# Editing a nanobody against a Chengkuizengella carboxymuconolactone decarboxylase family protein

Target sequence: MSFDKGISNIKEIAGADGIHAVEAIQDLHPDIHKYIVQFGFGEIYSRSELDRKQQEMITISCLITLGDTANQLRFHFKAALNIGITPQELFGIVIHCIPYAGFPRVLNALQIAKEIIDEAN

Starting nanobody, numbered sequentially along the chain like the target: QVQLQESGGGLVQPGGSLRLSCAASGSTSGIAFIGWYRQVPGKERELVATISTSGRTIFADSARGRFTISRGNAKNTVYLQMNNLKPEDTAVYYCWSFEGLGGFRSTWGQGTQVTVSS

This is the structural model for those sequences.
Amino acid sequence: MSFDKGISNIKEIAGADGIHAVEAIQDLHPDIHKYIVQFGFGEIYSRSELDRKQQEMITISCLITLGDTANQLRFHFKAALNIGITPQELFGIVIHCIPYAGFPRVLNALQIAKEIIDEAN
Amino acid sequence: QVQLQESGGGLVQPGGSLRLSCAASGSTSGIAFIGWYRQVPGKERELVATISTSGRTIFADSARGRFTISRGNAKNTVYLQMNNLKPEDTAVYYCWSFEGLGGFRSTWGQGTQVTVSS
Repeated sequence: MSFDKGISNIKEIAGADGIHAVEAIQDLHPDIHKYIVQFGFGEIYSRSELDRKQQEMITISCLITLGDTANQLRFHFKAALNIGITPQELFGIVIHCIPYAGFPRVLNALQIAKEIIDEAN
Repeated sequence: QVQLQESGGGLVQPGGSLRLSCAASGSTSGIAFIGWYRQVPGKERELVATISTSGRTIFADSARGRFTISRGNAKNTVYLQMNNLKPEDTAVYYCWSFEGLGGFRSTWGQGTQVTVSS
């Protein structure tokens, strides 16, 4: 069942912090929690074309470009570090977005990345 | 900033019980989960049990059925009731809080030793 796979993938990608973050969504709305776990992490992240680092690079780039995604960026920056993306690589991902997302969105993301990296030290 | 203070640790015989408590203070309105991790020397910290503001619980398999977690009336105090303790439960128990959607941040207490002597 994709729900159980979603929980397993969240543990692998984002650890206990990730599980708690996703479980907090259930208090907002249980159907949204189910869609995130079952579809987002259970089906999409279970595809085999991209490895975990590649998946997180894509997700982060999309979130930066959307904007107004600070909470999701905090989750995925932590997840990126957890799966072995280095701080140097994380800054590289964020900076690479400048020509496509623009300086304001990238500056917002850079501040969040700095905070997450500082928390990990 | 959240501060966490644990108490209730100590020495207990196998099969015995202990109750840990954790008081949260400071900027507590954003806490989504609070509870305990534990650490055996030489190993990584591992989840024991956490509880959300709505009362939902998450337990490690090793704790399920033997441990219960509850919130105090003020909701800034959390209790871990540990029953049927085994030597492998010997560890430092850390209170842990998680801010969830408001910041995705966590805070650790200083830890309290639980020793189950065989």

All structures and binding effects described here come from computation, and however plausible, none has been measured.

## Round 1: Phe33Tyr, Arg56Ser, Phe98Ile

The nanobody's Phe33 (CDR1) rests against target His20, Glu23 and Ala24, and Phe98 (CDR3) against His20 and Ala21. Arg56 (CDR2) pairs with target Glu23 and hydrogen-bonds to Gln26. Replacing all three is predicted to destabilize the complex greatly. No reliable binding geometry emerges, so the cause is unclear, and the starting sequence remains the working design.

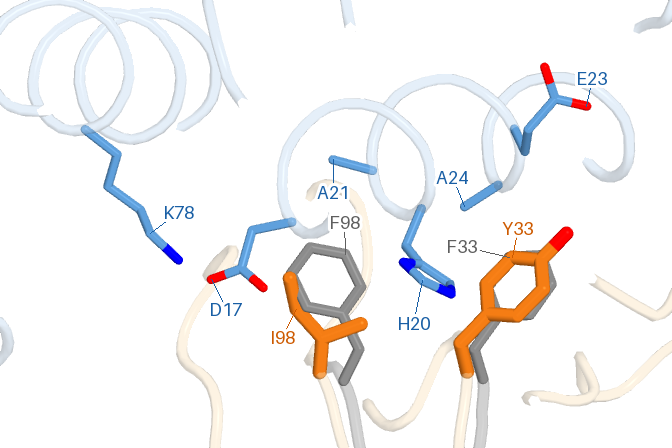
Phe33Tyr and Phe98Ile near target His20, Ala21, Glu23 and Ala24, with old side chains gray, new ones orange and target residues blue. The close-ups each come from a single predicted structure, whose polar contacts are dashed; some don't hold up in repeat predictions, and the text doesn't count them.

## Round 2: Phe33Trp, Ser106Thr

Phe33 covers target His20, Glu23 and Ala24, while Ser106 in CDR3 only grazes Asp17. The variant is predicted to bind more weakly and is dropped. Trp33 hydrogen-bonds to the target's His20 backbone but leaves Ala24, and Thr106 stays marginal. Other contacts disappear, including the salt bridge from Arg105 to target Glu119, perhaps because the nanobody shifts.

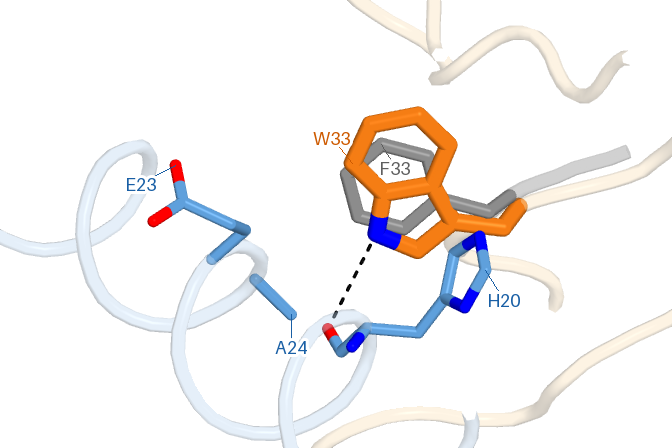
Phe33Trp beside target His20, Glu23 and Ala24.

## Round 3: Arg56His, Phe98Tyr, Arg105Lys

Arg56 bonds to target Glu23 and Gln26, Phe98 touches His20 and Ala21, and Arg105 in CDR3 forms salt bridges with Glu115 and Glu119. These edits are predicted to weaken binding and are discarded. Tyr98 keeps the same partners, but His56 hardly reaches the target and Lys105 finds no lasting contact. Arginine's length and broad charged tip may matter at both sites.

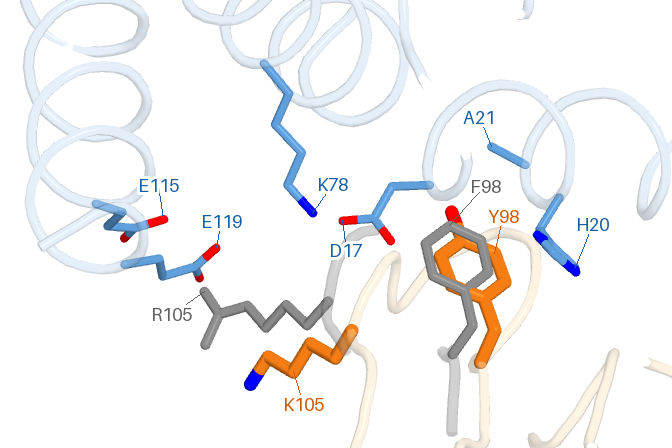
Phe98Tyr and Arg105Lys with target His20, Ala21, Glu115 and Glu119.

## Round 4: Phe33Leu, Thr50Val

Phe33 spans target His20, Glu23 and Ala24, and Thr50 in CDR2 hydrogen-bonds to His20. The pair is predicted to destabilize the complex, so neither is kept. Leu33 retains only His20, and Val50, lacking a hydroxyl, disengages. New hydrogen bonds from the nanobody's Tyr37 and Ser52 apparently cannot make up the loss.

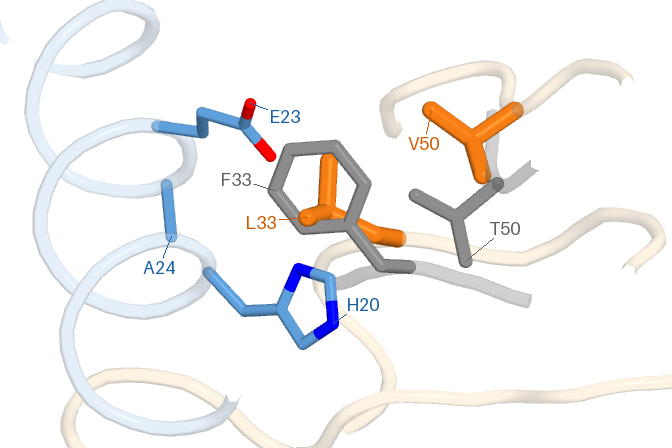
Phe33Leu and Thr50Val near target His20, Glu23 and Ala24.

## Round 5: Thr50Lys, Ser54His, Leu101Phe

Thr50 hydrogen-bonds to target His20, and Ser54 in CDR2 to Asp27. Leu101 in CDR3 touches target Ile25 and Leu28, with a backbone bond to Asn71. Together the edits are predicted to strengthen binding, and all enter the working design.

Lys50 keeps the His20 bond and forms a salt bridge with target Glu23, while Arg56 switches its own from Glu23 to Asp27. His54 leans on Asp27, and Phe101 meets target Ala21, Ile25, Asn71 and Phe75. The nanobody's Tyr37 and Ser52 gain hydrogen bonds to target His20 and Asp27, respectively. Giving each acid a positive partner plausibly helps, though no edit is isolated.

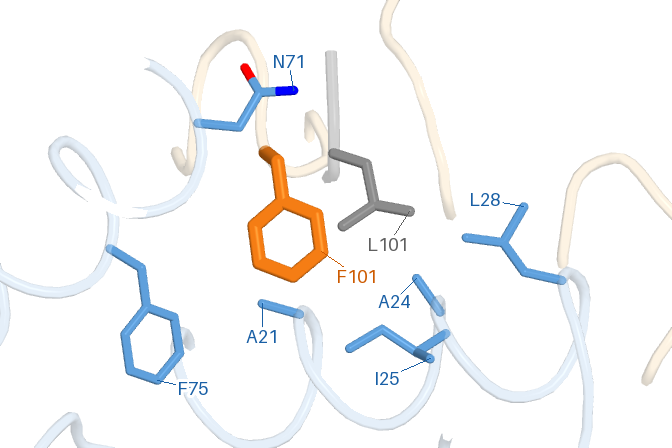
Leu101Phe among target Ala21, Ile25, Leu28, Asn71 and Phe75.

## Round 6: Lys50Tyr, Gly103Tyr

Lys50 engages target His20 and Glu23, and Gly103 in CDR3 bonds through its backbone to Lys78. With tyrosine at both positions, the nanobody is predicted to bind more weakly, and the working design stands. Neither ring makes more than glancing contact. Arg56 returns to target Glu23 but loses its Gln26 hydrogen bond, suggesting that removing the lysine disturbs a shared polar network.

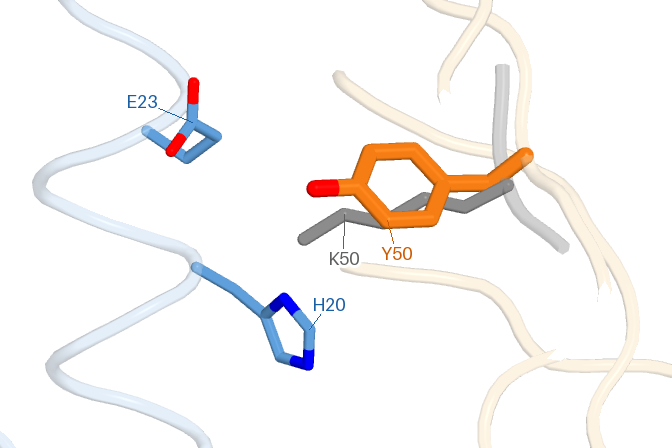
Lys50Tyr beside target His20 and Glu23.

## Round 7: Ala32Gly, Phe98Met, Gly102Ser

Ala32 in CDR1 brushes target Ala24, Phe98 lies against Asp17, His20 and Ala21, and the backbone of Gly102 in CDR3 bonds to Arg74. The combination is predicted to weaken binding sharply and is set aside. The model cannot place this variant with confidence. One possibility is that flexible methionine substitutes poorly for a flat ring.

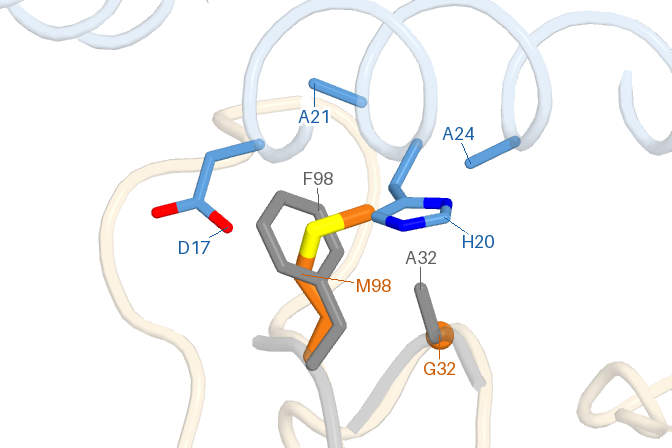
Phe98Met and Ala32Gly near target Asp17, His20, Ala21 and Ala24.

## Round 8: Arg56Val, Phe101His

Arg56 bonds to target Gln26 and Asp27, while Phe101 sits among Ala21, Ile25, Asn71 and Phe75. Changing both is predicted to destabilize the complex severely, so both residues stay. There is no trustworthy structure to inspect, but valine cannot form a salt bridge, and polar histidine may suit this largely nonpolar patch poorly.

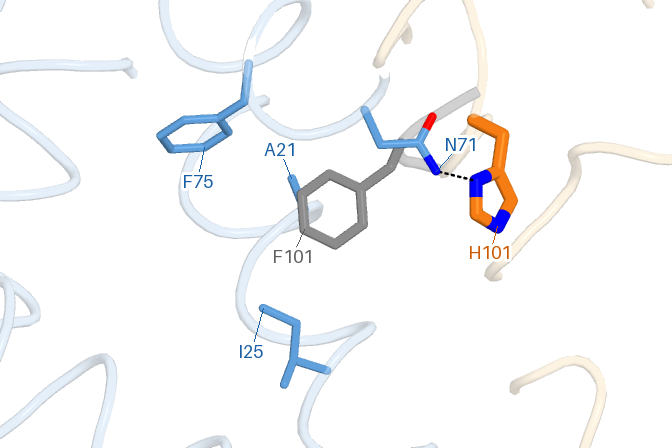
Phe101His with target Ala21, Ile25, Asn71 and Phe75.

## Round 9: Arg56Tyr, Gly103Trp, Phe104Gly

Arg56 holds target Gln26 and Asp27. Gly103 and Phe104 in CDR3 both make backbone bonds to target Lys78, and the Phe104 ring also touches Asp17, Gly18, Ala21 and Phe75. This variant is predicted to bind more weakly and is not retained. Trp103 reaches target Arg74 and Glu119, but Gly104 keeps only its backbone bond, and Tyr56 merely rests on Gln26. The added surface probably fails to offset the lost salt bridge and packing.

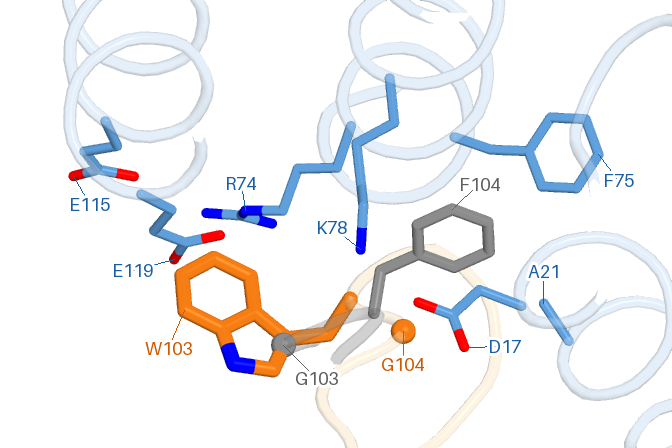
Phe104Gly and Gly103Trp near target Ala21, Arg74, Phe75, Lys78 and Glu119.

## Round 10: Ser52Gly, Phe98Leu

Ser52 in CDR2 hydrogen-bonds to target Asp27, and Phe98 contacts Asp17, His20 and Ala21. These edits are predicted to weaken binding greatly, and neither carries forward. Without a dependable structure, the lost hydroxyl and the lost ring are both possible causes.

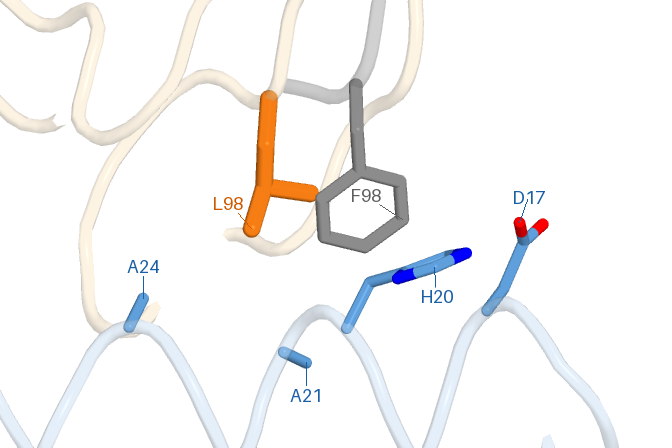
Phe98Leu beside target Asp17, His20 and Ala21.

## Round 11: Phe98Leu, Phe101Arg, Arg105Lys

Phe98 and Phe101 both touch target Ala21, with Phe101 extending to Ile25, Asn71 and Phe75. Arg105 pairs with target Glu119. The altered loop is predicted to destabilize the complex heavily and is abandoned. Its placement is uncertain, though a charge at position 101 could be costly to bury against nonpolar groups.

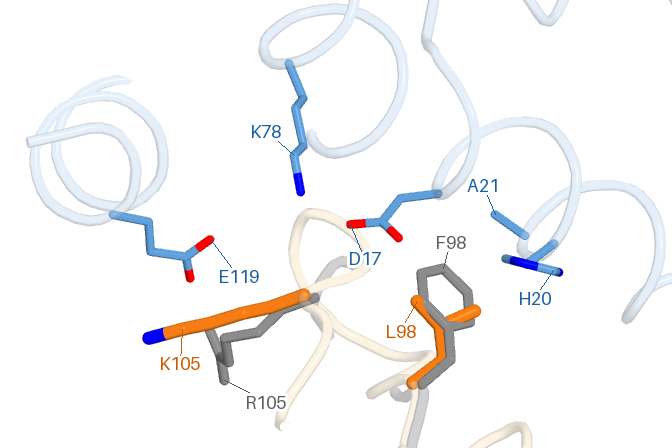
Phe98Leu and Arg105Lys near target His20, Ala21 and Glu119.

## Round 12: Gly102Gln, Phe104Gln

Gly102 makes a backbone bond to target Arg74, and Phe104 contacts Asp17, Gly18, Ala21, Phe75 and Lys78. Predicted binding is essentially unchanged, and the working design stays. The backbone bonds to target Arg74 and Lys78 survive. Gln104 still touches Ala21 and Phe75 and adds a hydrogen bond to the target's Asn71 backbone, so a ring seems dispensable here.

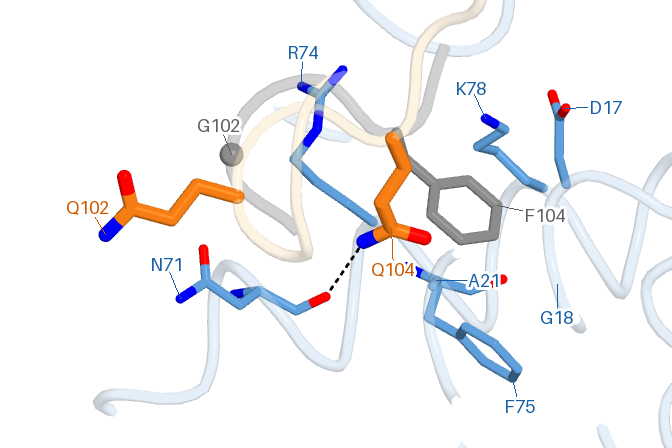
Phe104Gln and Gly102Gln with target Ala21, Asn71, Arg74, Phe75 and Lys78.

## Round 13: His54Trp, Phe101Met, Ser106Gly

His54 rests on target Asp27, Phe101 meets Ala21, Ile25, Asn71 and Phe75, and Ser106 now hydrogen-bonds to Asp17. The set is predicted to weaken binding and is left behind. Trp54 gains no new partner, Met101 keeps only Asn71, and Gly106 loses touch with the target. Reduced packing and the missing hydrogen bond may both contribute.

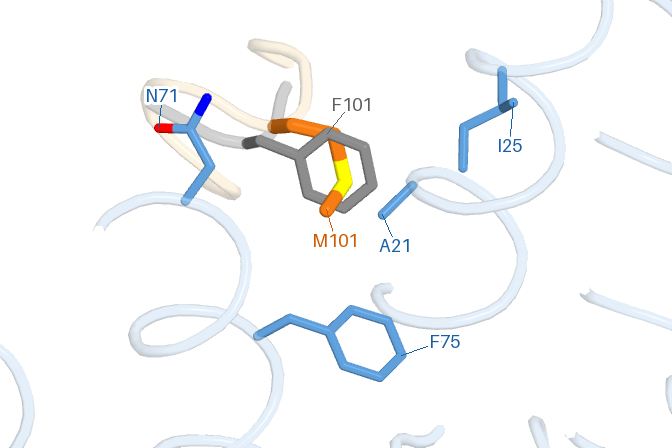
Phe101Met near target Ala21, Ile25, Asn71 and Phe75.

## Round 14: Phe33Trp, Ile58His, Phe104Asp

Phe33 covers target His20, Glu23 and Ala24, Ile58 in CDR2 touches Glu23, and Phe104 lies between Ala21, Phe75 and their neighbours. The variant is predicted to bind about as tightly as the working design, which is retained. Trp33 keeps Ala24 this time and bonds to the target's His20 backbone, while His58 hydrogen-bonds to Gln26. These gains may balance Asp104, which preserves only the backbone bond to target Lys78.

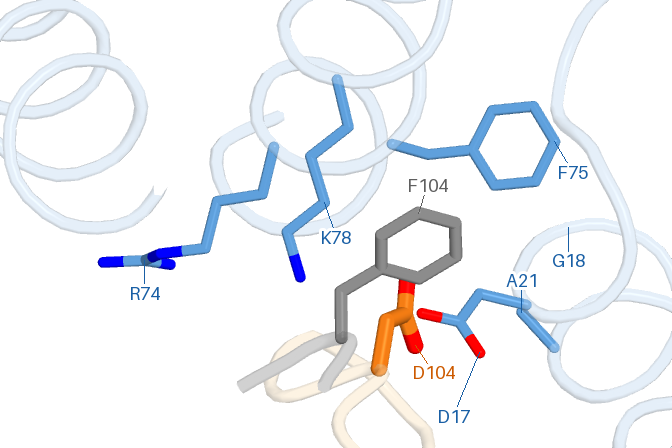
Phe104Asp among target Asp17, Gly18, Ala21, Phe75 and Lys78.

## Round 15: Phe101Leu, Phe104Tyr

Phe101 contacts target Ala21, Ile25, Asn71 and Phe75, and Phe104 contacts Asp17, Gly18, Ala21, Phe75 and Lys78. The pair is predicted to stabilize the complex, and both edits join the working design. Leu101 keeps just Asn71 and Phe75. Tyr104 preserves most of the ring's packing and adds a hydrogen bond to the target's Gly18 backbone. That bond is a plausible source of the gain, although tyrosine is not tested alone.

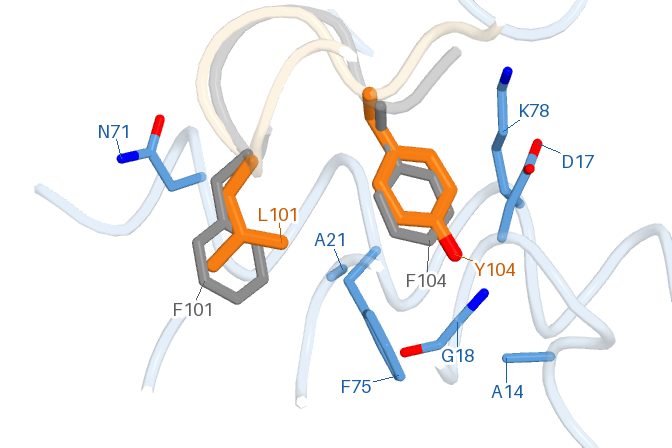
Phe104Tyr and Phe101Leu with target Gly18, Ala21, Asn71, Phe75 and Lys78.

## Round 16: Ser52Asp, His54Asn, Arg56Tyr

Ser52, His54 and Arg56 all converge on target Asp27, and Arg56 also bonds to Gln26 and the Glu23 backbone. The edited nanobody is predicted to bind far more weakly and is discarded. Asp52 puts a negative charge beside target Asp27, Asn54 scarcely reaches it, and Tyr56 has no stable contact. Trading attraction for repulsion likely explains much of the loss.

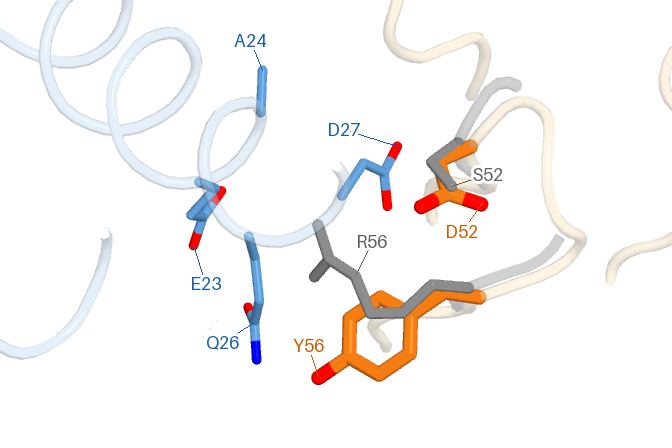
Arg56Tyr and Ser52Asp near target Glu23, Gln26 and Asp27.

## Round 17: Ala32Lys, Leu101Phe, Gly102Pro

Ala32 skims target Ala24, Leu101 touches Asn71 and Phe75, and Gly102 now makes only faint contact with Asn71 and Arg74. This trio is predicted to strengthen binding and passes into the working design. Lys32 settles against target Ala24, Phe101 adds Ala21 and Arg74, and Pro102 also lies against Arg74. Fuller packing probably helps, and proline may stiffen the loop. Since swaps in both directions at position 101 accompany gains, phenylalanine's advantage over leucine remains unresolved.

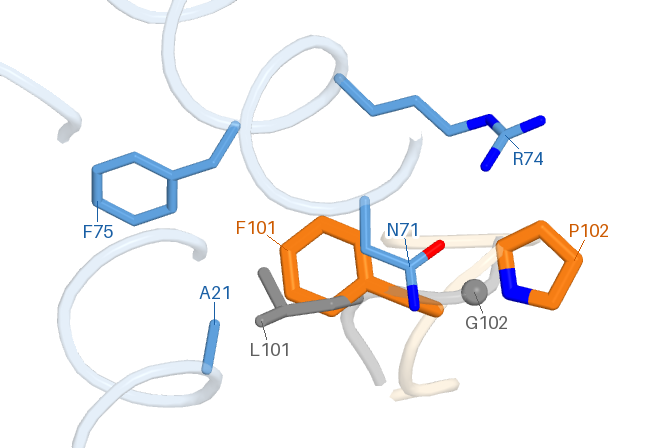
Leu101Phe and Gly102Pro beside target Ala21, Asn71, Arg74 and Phe75.

## Round 18: Phe33Leu, Arg56Lys, Phe101His

Phe33 lies over target His20, Glu23 and Ala24, Arg56 bonds to Glu23, Gln26 and Asp27, and Phe101 meets Ala21, Asn71, Arg74 and Phe75. The edits are predicted to destabilize the complex greatly, and none is adopted. No convincing arrangement is found. Lysine preserves the charge at position 56, but the accompanying edits obscure whether charge alone suffices.

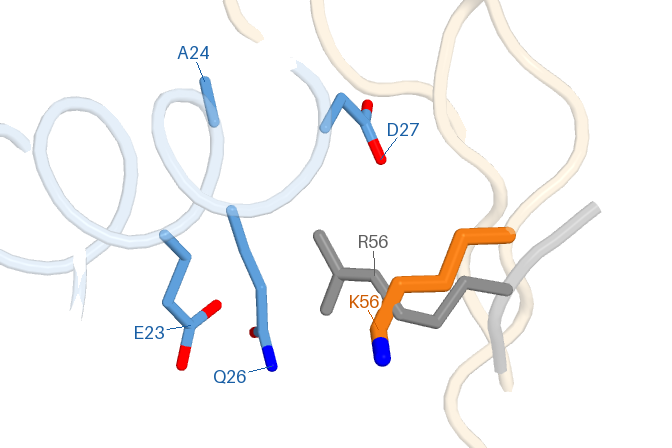
Arg56Lys near target Glu23, Gln26 and Asp27.

## Round 19: Lys50Gln, Ile58Tyr, Arg105Tyr

Lys50 engages target His20 and Glu23, Ile58 grazes Glu23, and Arg105 pairs with Glu119. This combination is predicted to weaken binding drastically, leaving the working design in place. The modelled complex is too uncertain to interpret, but removing positive partners for the target's glutamates is a reasonable suspect.

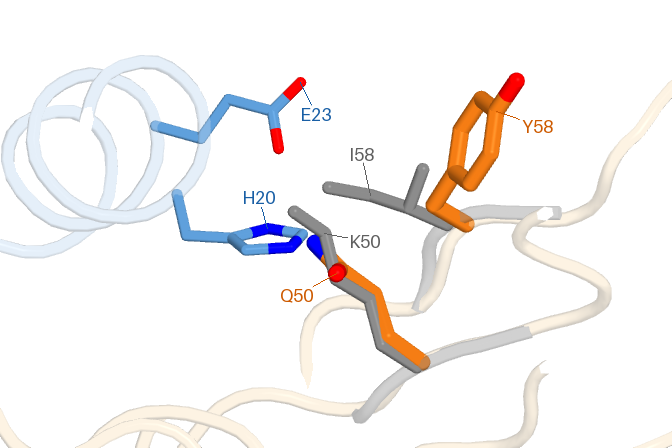
Lys50Gln and Ile58Tyr near target His20 and Glu23, with the variant overlaid on the earlier design's pose.

## The resulting design

The best design comes from round 17 and carries Ala32Lys, Thr50Lys, Ser54His, Leu101Phe, Gly102Pro and Phe104Tyr. It is predicted to bind much more tightly than the starting nanobody, with a confidently modelled interface.

Final sequence: QVQLQESGGGLVQPGGSLRLSCAASGSTSGIKFIGWYRQVPGKERELVAKISTHGRTIFADSARGRFTISRGNAKNTVYLQMNNLKPEDTAVYYCWSFEGFPGYRSTWGQGTQVTVSS

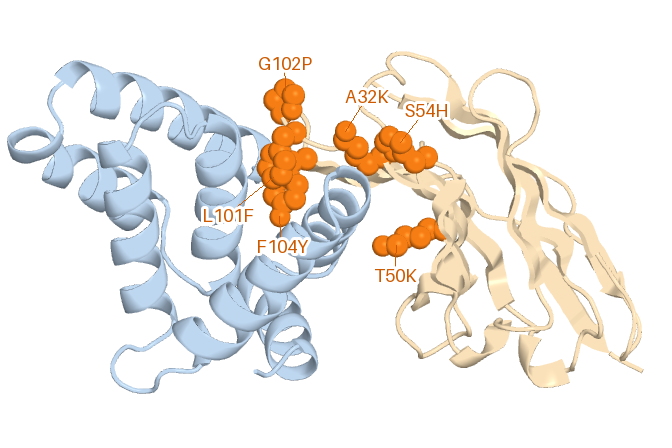
The whole final complex, with the target pale blue, the nanobody pale orange and side chains that differ from the start as orange spheres.

## What this target wants from a binder

Because the edits come in groups, preferences at single positions are inferences. The predictions favor aromatic cover for the target helix bearing His20, Ala21 and Ala24, supplied by the nanobody's Phe33, Trp96 and Phe98. Every variant replacing Phe98 fares worse, while tryptophan at position 33 can be tolerated.

They also favor positive charges and hydrogen-bond donors opposite the target's acids: Lys50 for Glu23, Ser52 and Arg56 for Asp27, Arg105 for Glu119, and Ser106 for Asp17. The nanobody's Tyr37 and Lys50 also hydrogen-bond to target His20.

Near target Asn71, Arg74 and Phe75, the predictions favor phenylalanine or leucine at nanobody position 101, with proline fitting at 102. Position 104 is more permissive, but the best design uses tyrosine, which combines packing with a bond to the target's Gly18 backbone.

The predictions argue against an acid facing target Asp27, histidine or arginine at nanobody position 101, bulky rings at 103, and giving up Lys50, Arg56 or Arg105.